Ranking minibinder variants against a DUF6924 domain-containing protein

The surface this binder covers is a patch of aromatic and aliphatic side chains interspersed with asparagines, on a DUF6924 domain-containing protein from Streptomycetaceae. The binder is a helical miniprotein of 64 residues.

Target sequence: MKNLPDTDETLLIRTDHSDEAAWQALLTAVTTPNTNGFLANIHVVDDVAYSDLTTEQAVSVARARGDLLIVADTTALTGPEMPLLAVLPFHEDEDDDYDEDEDEDDETKQEHGELRVIAAELWSIENNISLANMDWEDFVNAADEGVFRGF

Starting binder sequence: GKMTEEEADELFALYQKGDIEGVQKLIRKHYPDEEEALRYYSIFKVAMHRPDYKEIVYKLFVEN

Co-folded model of the target and the binder:
């Protein structure tokens, strides 16, 4: 984790190094501009040190960076439409008067968002979140069963 | 596309003065389906951050 690049670009981290052909197909998809010339502004991390990074660990990376993180995991490499995992840390609330009676049920307290995004639409979530054009909820609401396939 | 050049120029003017509701209304005039309007709106907002925004917008909204 300490070797992640110091960049303002959105990181895309490869976490499954078992299938180079699938990776090259995904890489081609996310580095090919769409018909309007739009492309996700990403920095690719292709390092076996990140093989088998868990979702929990990816969330920790996203929270430490304070930025959208994209993960190319086994699901992305083997699933239809190459559904990448997008992780967005939410701002910690400066008003910390939360009731502590909720301490054992973490599923009702969301400190980050997770969403699958197909490779062909990575530009949309990455550009619009990075530019502050749209809210995370816009992509969640447009997703079909947790997979964003575009608007 | 569904817009005239004059309407695309109006999108630019509305955006530049911060009239986001005006931009959305003009897009929905031509793309009344909610999902389609969101698609074109998202493209428009990304385009406006590029130096070639006029070419992109004209090709998408006027010429296609």
């Amino acid at each position: 984790m300490k070797n992640l690049p110091d960049t303002d670009e959105t990181l895309l981290i490869r976490t499954d190094h078992s299938d180079e052909a699938a990776w090259q197909a995904l890489l081609t998809a996310v580095t090919t501009p769409n018909t309007n010339g739009f492309l996700a502004n990403i920095h690719v991390v292709d390092d076996v040190a990140y093989s088998d990074l868990t979702t929990e660990q990816a969330v920790s990376v996203a929270r430490a960076r304070g930025d959208l993180l994209i993960v190319a995991d086994t699901t992305a490499l083997t699933g239809p439409e190459m559904p990448l995992l997008a992780v967005l840390p939410f701002h910690e609330d400066e008003d910390d008067d939360y009731d502590e009676d909720e301490d054992e049920d973490d599923e009702t307290k969301q400190e980050h968002g997770e969403l699958r995004v197909i490779a062909a639409e990575l530009w949309s979530i990455e550009n619009n979140i990075s530019l502050a054009n749209m809210d995370w909820e816009d992509f969640v609401n447009a997703a079909d069963e947790g997979v964003f396939r575009g608007f | 596309g569904k817009m005239t050049e004059e309407e695309a120029d109006e999108l630019f003017a509305l955006y530049q003065k911060g009239d986001i509701e005006g931009v959305q209304k003009l897009i929905r005039k031509h793309y009344p389906d909610e999902e389609e309007a969101l698609r074109y709106y998202s493209i428009f907002k990304v385009a406006m951050h590029r130096p070639d925004y006029k070419e992109i917008v004209y090709k998408l909204f006027v010429e296609n």

On the target, helices supply W123, N127, N128 and L131, and loops supply N36, F38, N133, M134 and F151. The binder lays its third helix across this patch, with L38 and R39 against target F151, S42, I43, K45 and V46 in the middle, and H49 against target L131. Binder R50, in the following loop, and I56, in helix 4, touch target F38.

All structures and outcomes here are computed, so treat them as plausible estimates that no experiment has checked. Each trial mutates the working design, meaning the best variant so far, and is compared with it.

Trial 1 is I56R, which replaces the helix 4 isoleucine resting against target F38 with a long, charged side chain. The predicted effect is strongly negative, and the starting sequence remains the working design. The binder can no longer be placed reliably on the target, so there are no new contacts to describe. A likely explanation is that the phenyl ring needs a nonpolar neighbour here, and that arginine is costly to bury without a partner for its charge.

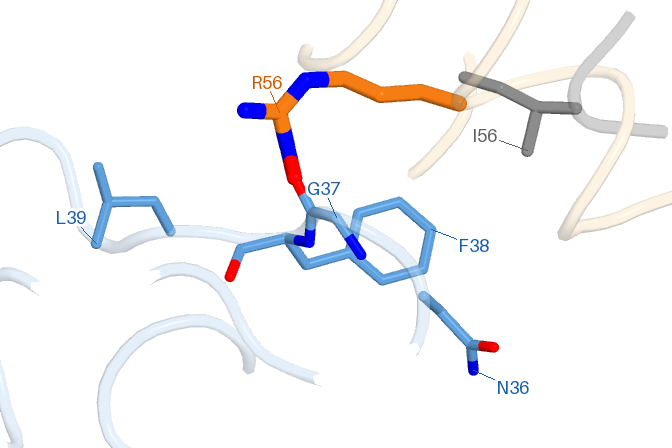
Binder mutation I56R near target N36, G37, F38 and L39, with the old side chain in gray, the new one in orange and target residues in blue. Only one of the repeated predictions is pictured each time, with dashes for its possible hydrogen bonds; some don't hold up in repeat predictions, and the text doesn't count them.

Trial 2, E35K, reverses the charge of a helix 3 residue that only grazes target F151. This variant is predicted to bind far better and becomes the working design. The lysine also just brushes F151, so direct contacts do not explain the gain. The target sequence is rich in acidic residues, and replacing a negative charge with a positive one may improve the longer-range electrostatics.

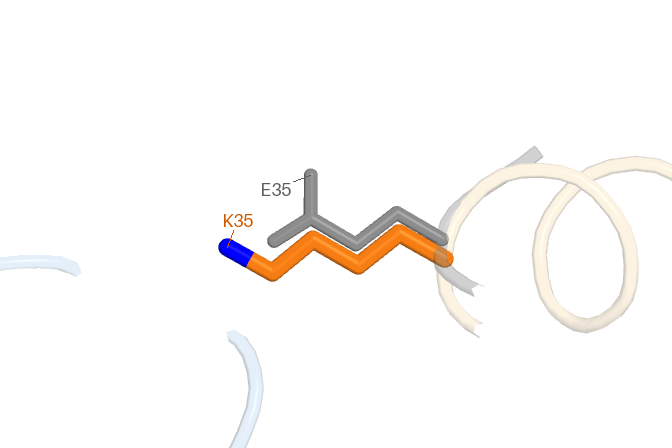
Binder mutation E35K, with no target residue near enough to be drawn.

In trial 3 the mutation is K45L, in the middle of helix 3. The lysine lies against target N133 and makes two kinds of hydrogen bond to it, one through the binder's backbone and one to the target's. The modelled interface improves greatly, and L45 is carried forward. Leucine gives up the bond to the target's backbone but keeps the other, and it now touches M134 as well as N133. Nonpolar contact with the methionine is probably worth more than the lost polar interaction.

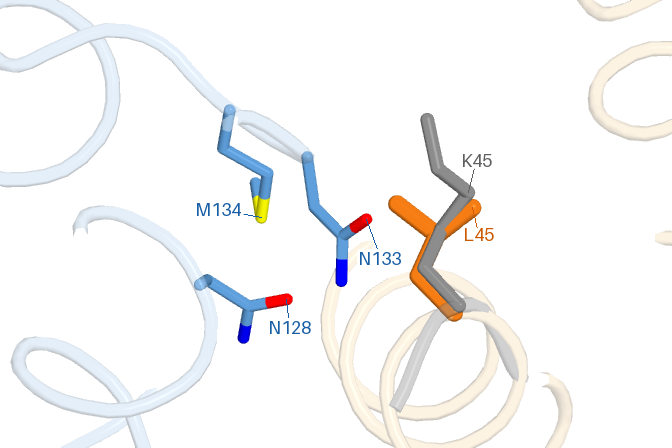
Binder mutation K45L beside target N128, N133 and M134.

Trial 4 makes V46N at the next position, where valine sits among target F38, W123 and N127. It ranks worse, so valine stays. Asparagine touches the same three residues and even adds a hydrogen bond to N127. That bond presumably fails to repay the cost of taking an amide out of water and placing it beside two aromatic rings.

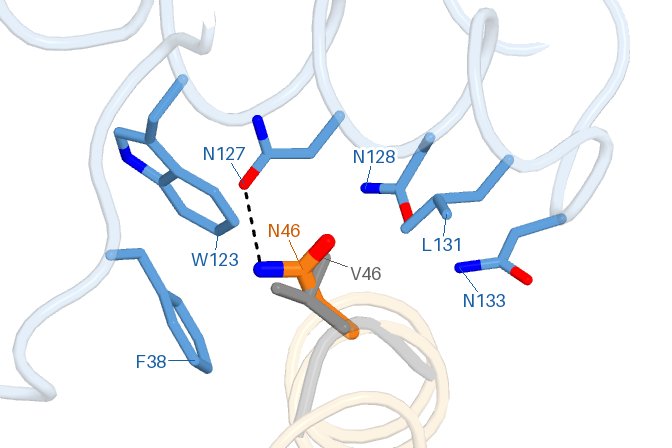
Binder mutation V46N among target F38, W123, N127, N128, L131 and N133.

Trial 5 moves to the loop after helix 3 with R50Y. The arginine leans on target F38 and forms a hydrogen bond with the backbone of G37. The ranking is essentially unchanged, and the mutation is not kept. Tyrosine retains the F38 contact without the hydrogen bond, which suggests that this bond contributes little or that the ring makes up for it.

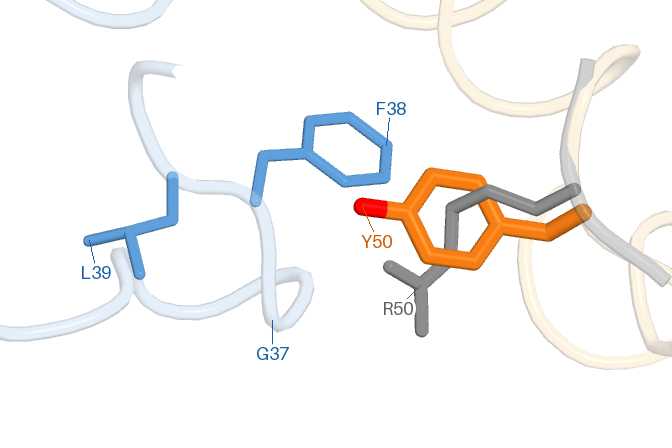
Binder mutation R50Y next to target G37, F38 and L39.

Trial 6, R39L, removes a helix 3 arginine that, in the working design, touches target F151 and forms a salt bridge with E121. The swap is predicted to be harmless but brings no gain, so R39 remains. Leucine still meets F151, while the salt bridge is gone. Salt bridges at the edge of an interface compete with water and often add little, which may be the case here.

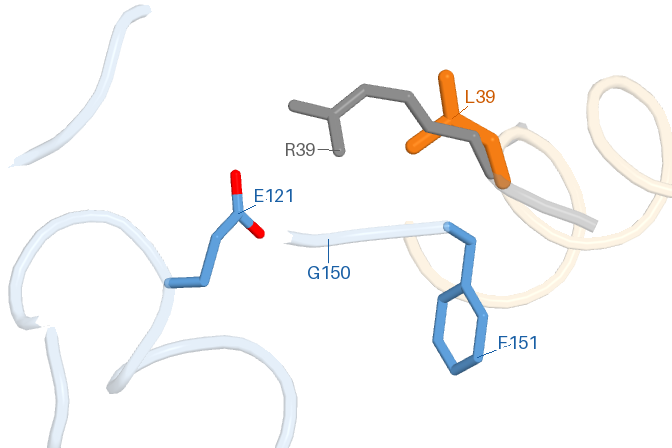
Binder mutation R39L with target E121, G150 and F151.

Trial 7 is I43T, at a helix 3 position where isoleucine contacts both F38 and W123 of the target. The predicted effect is neutral, and the working design keeps isoleucine. The smaller threonine still reaches F38 but no longer W123. That contact appears dispensable, perhaps because binder V46 also covers the tryptophan.

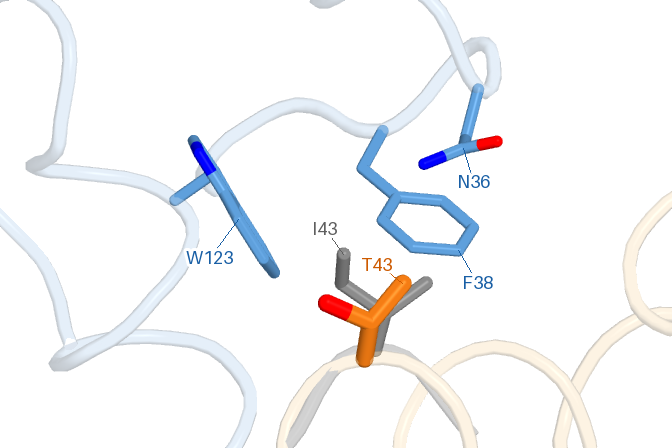
Binder mutation I43T near target N36, F38 and W123.

Trial 8, L45V, shortens the leucine that lies against target N133 and M134 and whose backbone forms a hydrogen bond with N133. The variant is predicted to bind worse and is set aside. Valine touches only N133, losing both the methionine contact and the hydrogen bond. Being nonpolar is apparently not enough: valine likely lacks the reach, and its branching close to the backbone suits a helix less well.

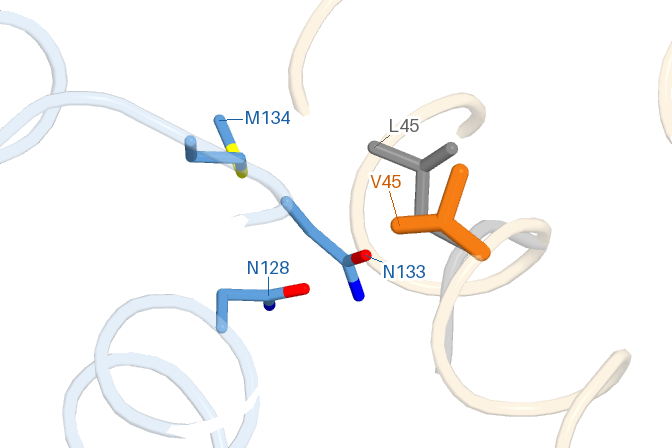
Binder mutation L45V beside target N128, N133 and M134.

In trial 9, L60F enlarges a helix 4 residue that has no consistent contact with the target. The modelled interface deteriorates, and leucine is retained. Phenylalanine makes only a glancing contact with target N36, which does not account for the loss. One possibility is that the ring disturbs how the binder's own helices fit together.

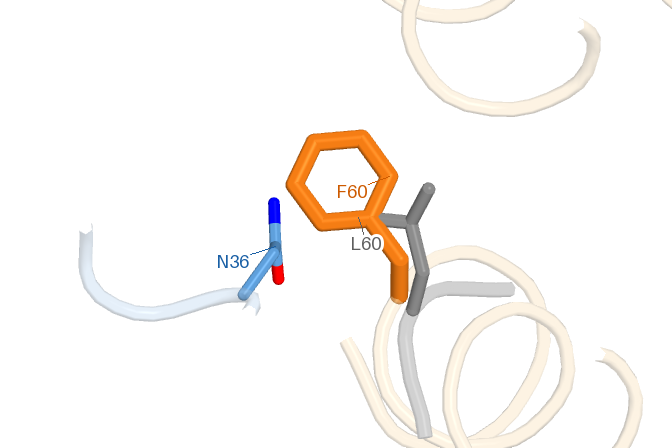
Binder mutation L60F near target N36.

Trial 10 combines two helix 3 mutations, S42Y+H49L. In the working design the serine touches target F151 and the histidine touches L131. The pair ranks far worse and neither mutation is kept. No dependable binding arrangement emerges for this variant. A tyrosine may be too large for the space serine occupies at the centre of the interface, but the trial cannot separate that from the loss of the histidine.

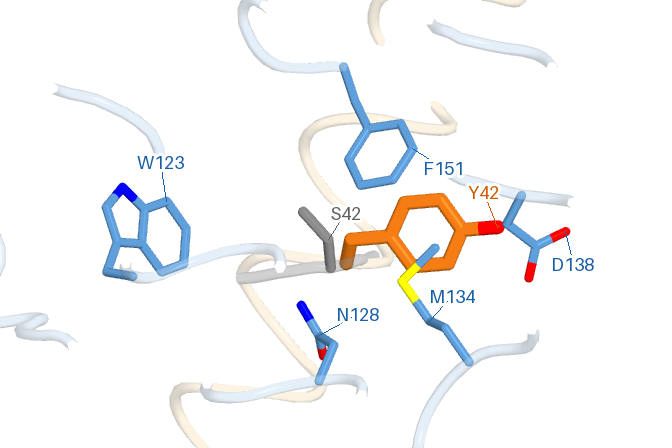
Binder mutation S42Y among target W123, N128, M134, D138 and F151.

Trial 11 is F12I+R50K. Binder F12, in helix 1, makes no lasting contact with the target, while R50 touches target F38 and bonds to the G37 backbone. Together the mutations are predicted to be helpful, and both enter the working design. I12 stays clear of the target, and K50 keeps the F38 contact without the G37 bond. Elsewhere, the backbone of binder S42 gains a hydrogen bond to target N128. The helix may be seated a little differently, though neither mutation can be credited alone.

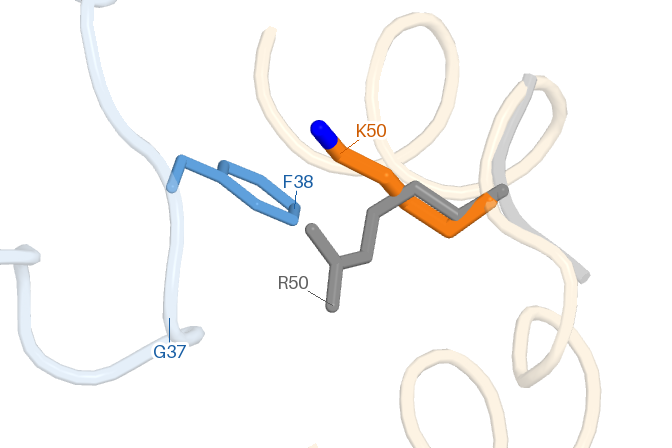
Binder mutation R50K next to target G37 and F38.

Trial 12, K35E+R39E, turns two basic helix 3 residues, both now resting on target F151, into acids. The predicted effect is negative, so K35 and R39 stay. E39 still contacts F151, E35 hardly does, and the bond from binder S42 to target N128 disappears. Repulsion from an acidic target is a reasonable inference and agrees with trial 2. Since this pair undoes that earlier mutation, the separate cost of R39E is unknown.

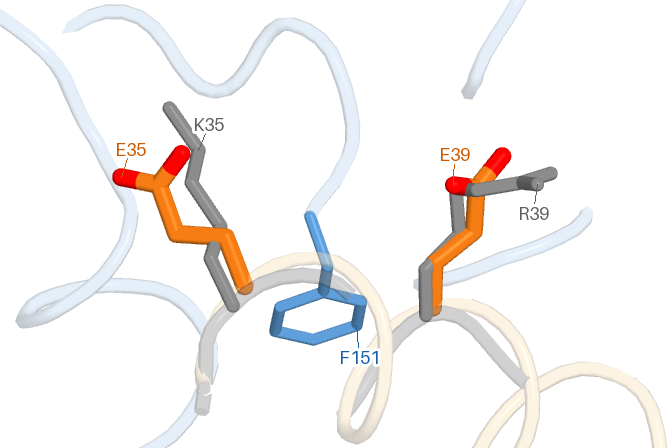
Binder mutations K35E+R39E with target F151.

Trial 13 makes H49F on its own, replacing the histidine that lies against target L131 near the end of helix 3. Predicted binding is about the same, and histidine is kept. Phenylalanine contacts the same leucine, so the polar atoms of histidine seem unnecessary. This points suspicion toward S42Y in trial 10, although leucine at position 49 is not tested alone.

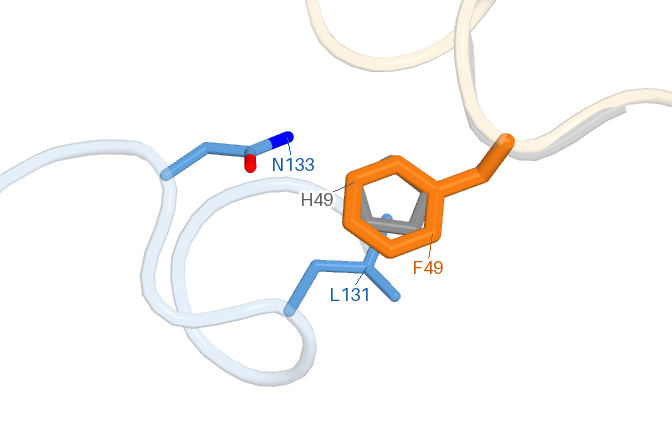
Binder mutation H49F beside target L131 and N133.

Trial 14, L45Y, puts an aromatic ring in place of the leucine touching target N133 and M134. This mutation is predicted to be harmful and is not adopted. Tyrosine contacts L131 and N133, giving up M134 and the backbone hydrogen bond to N133. The neighbours shift too: binder L38 reaches target M134, binder Y41 touches and bonds to target N133, and binder S42 loses its bond to target N128. The new contacts apparently do not offset the lost ones. Of lysine, valine, tyrosine and leucine at position 45, only leucine touches M134, which may be why it ranks highest.

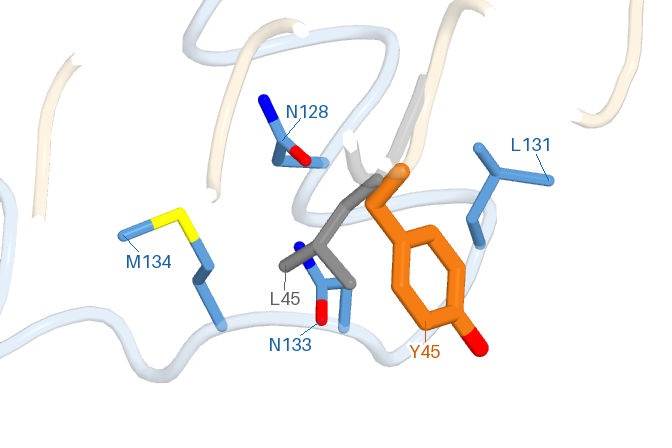
Binder mutation L45Y among target N128, L131, N133 and M134.

Trial 15 introduces two phenylalanines, V46F+I56F. The valine is nestled against target F38, W123 and N127, and the isoleucine meets F38 from helix 4. The modelled interface deteriorates sharply, leaving the working design as it is. The binder's position becomes too uncertain to assign contacts. Two larger side chains around the same target ring probably overcrowd it, though either mutation might be mainly responsible.

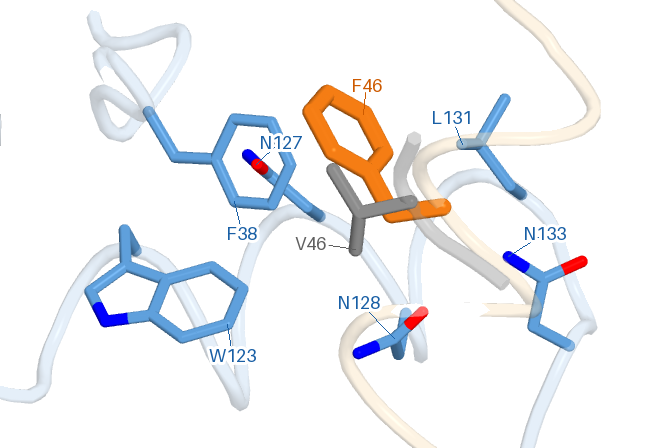
Binder mutation V46F among target F38, W123, N127, N128, L131 and N133.

Trial 16 is R39I+S42F. The arginine touches target F151, while the serine fits against M134 and F151 and bonds through its backbone to N128. The variant is predicted to bind far worse and is dropped. Again, no trustworthy placement on the target is found. Because position 39 accepts leucine in trial 6, and both variants with a ring at position 42 fare so poorly, crowding at 42 is the likelier cause. Neither trial isolates it, however.

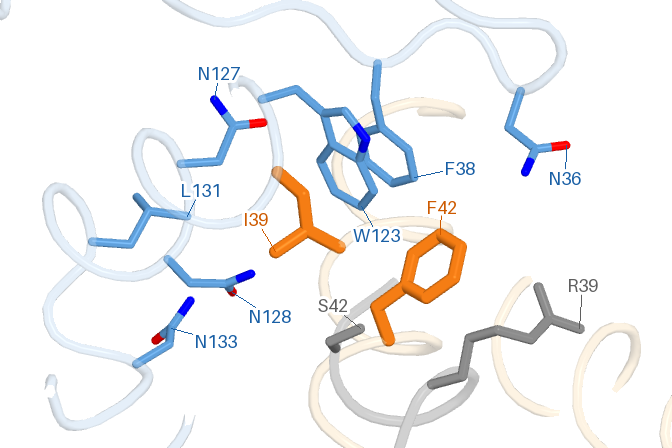
Binder mutations R39I+S42F, shown with target residues including F38, W123, N127 and N128.

Trial 17, K35R, keeps the positive charge of the lysine that rests on target F151. It ranks about level with the working design, and lysine stays. Arginine touches A142 as well as F151 and forms hydrogen bonds to the backbone of target A142 and G150. These additions bring no clear benefit, consistent with charge mattering more here than the exact contacts.

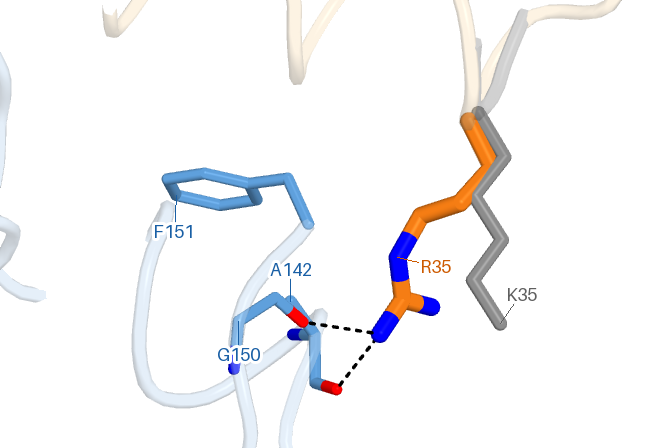
Binder mutation K35R near target A142, G150 and F151.

Trial 18 is L38K, at a helix 3 leucine that also leans on target F151. Its predicted effect is negligible, and it is not carried forward. Lysine maintains the F151 contact, reaches M134 and forms a salt bridge with target D138. Its hydrocarbon stem can probably stand in for leucine, while the salt bridge may only balance the cost of partly burying a charge.

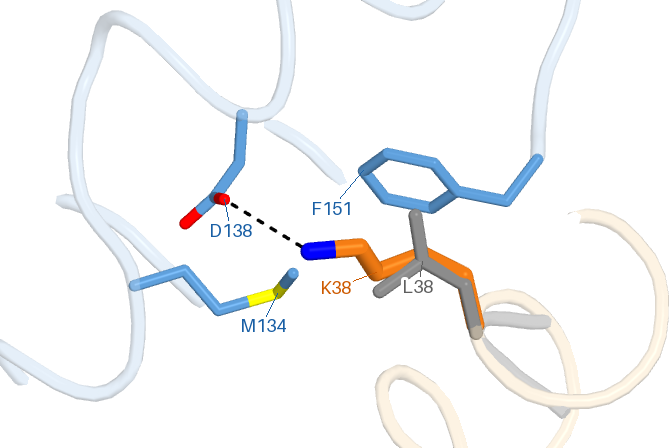
Binder mutation L38K with target M134, D138 and F151.

The best design overall is the working design from trial 11, which carries F12I+E35K+K45L+R50K. It ranks far better than the start, and its interface is predicted with confidence.

Final binder sequence: GKMTEEEADELIALYQKGDIEGVQKLIRKHYPDEKEALRYYSIFLVAMHKPDYKEIVYKLFVEN

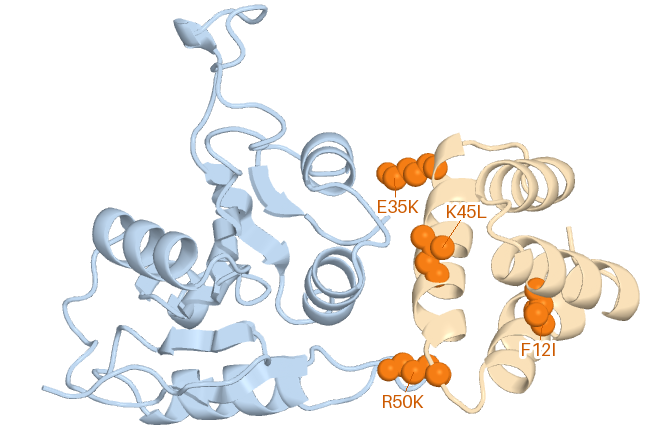
The whole final complex, with the target in pale blue, the binder in pale orange and the side chains that differ from the start as orange spheres.

For this target, the predictions favor a helix with a closely fitting, mostly nonpolar centre. That means leucine at binder position 45 to reach target M134, valine at 46 against target F38 and W123, and isoleucine at 56 supporting the F38 contact from helix 4. Position 42 probably needs to stay small, as serine is. In the best design, the backbone at binder positions 42 and 45 also forms hydrogen bonds with target N128 and N133, respectively.

Around that centre, the predictions favor lysine or arginine at binder position 35 and allow more freedom elsewhere. Taken one at a time, lysine at 38, leucine at 39, threonine at 43, phenylalanine at 49 and tyrosine at 50 are all tolerated, and each preserves a contact with target F151, F38 or L131.

The predictions disfavor glutamate at binder position 35, alone or with another at 39, along with asparagine at 46, arginine at 56, phenylalanine at 60, and lysine, valine or tyrosine at 45. Aromatic rings at 42, or at 46 and 56 together, also look risky, though that evidence comes from paired mutations. Side-chain fit and suitable charge are better guides to predicted binding here than an extra hydrogen bond or salt bridge.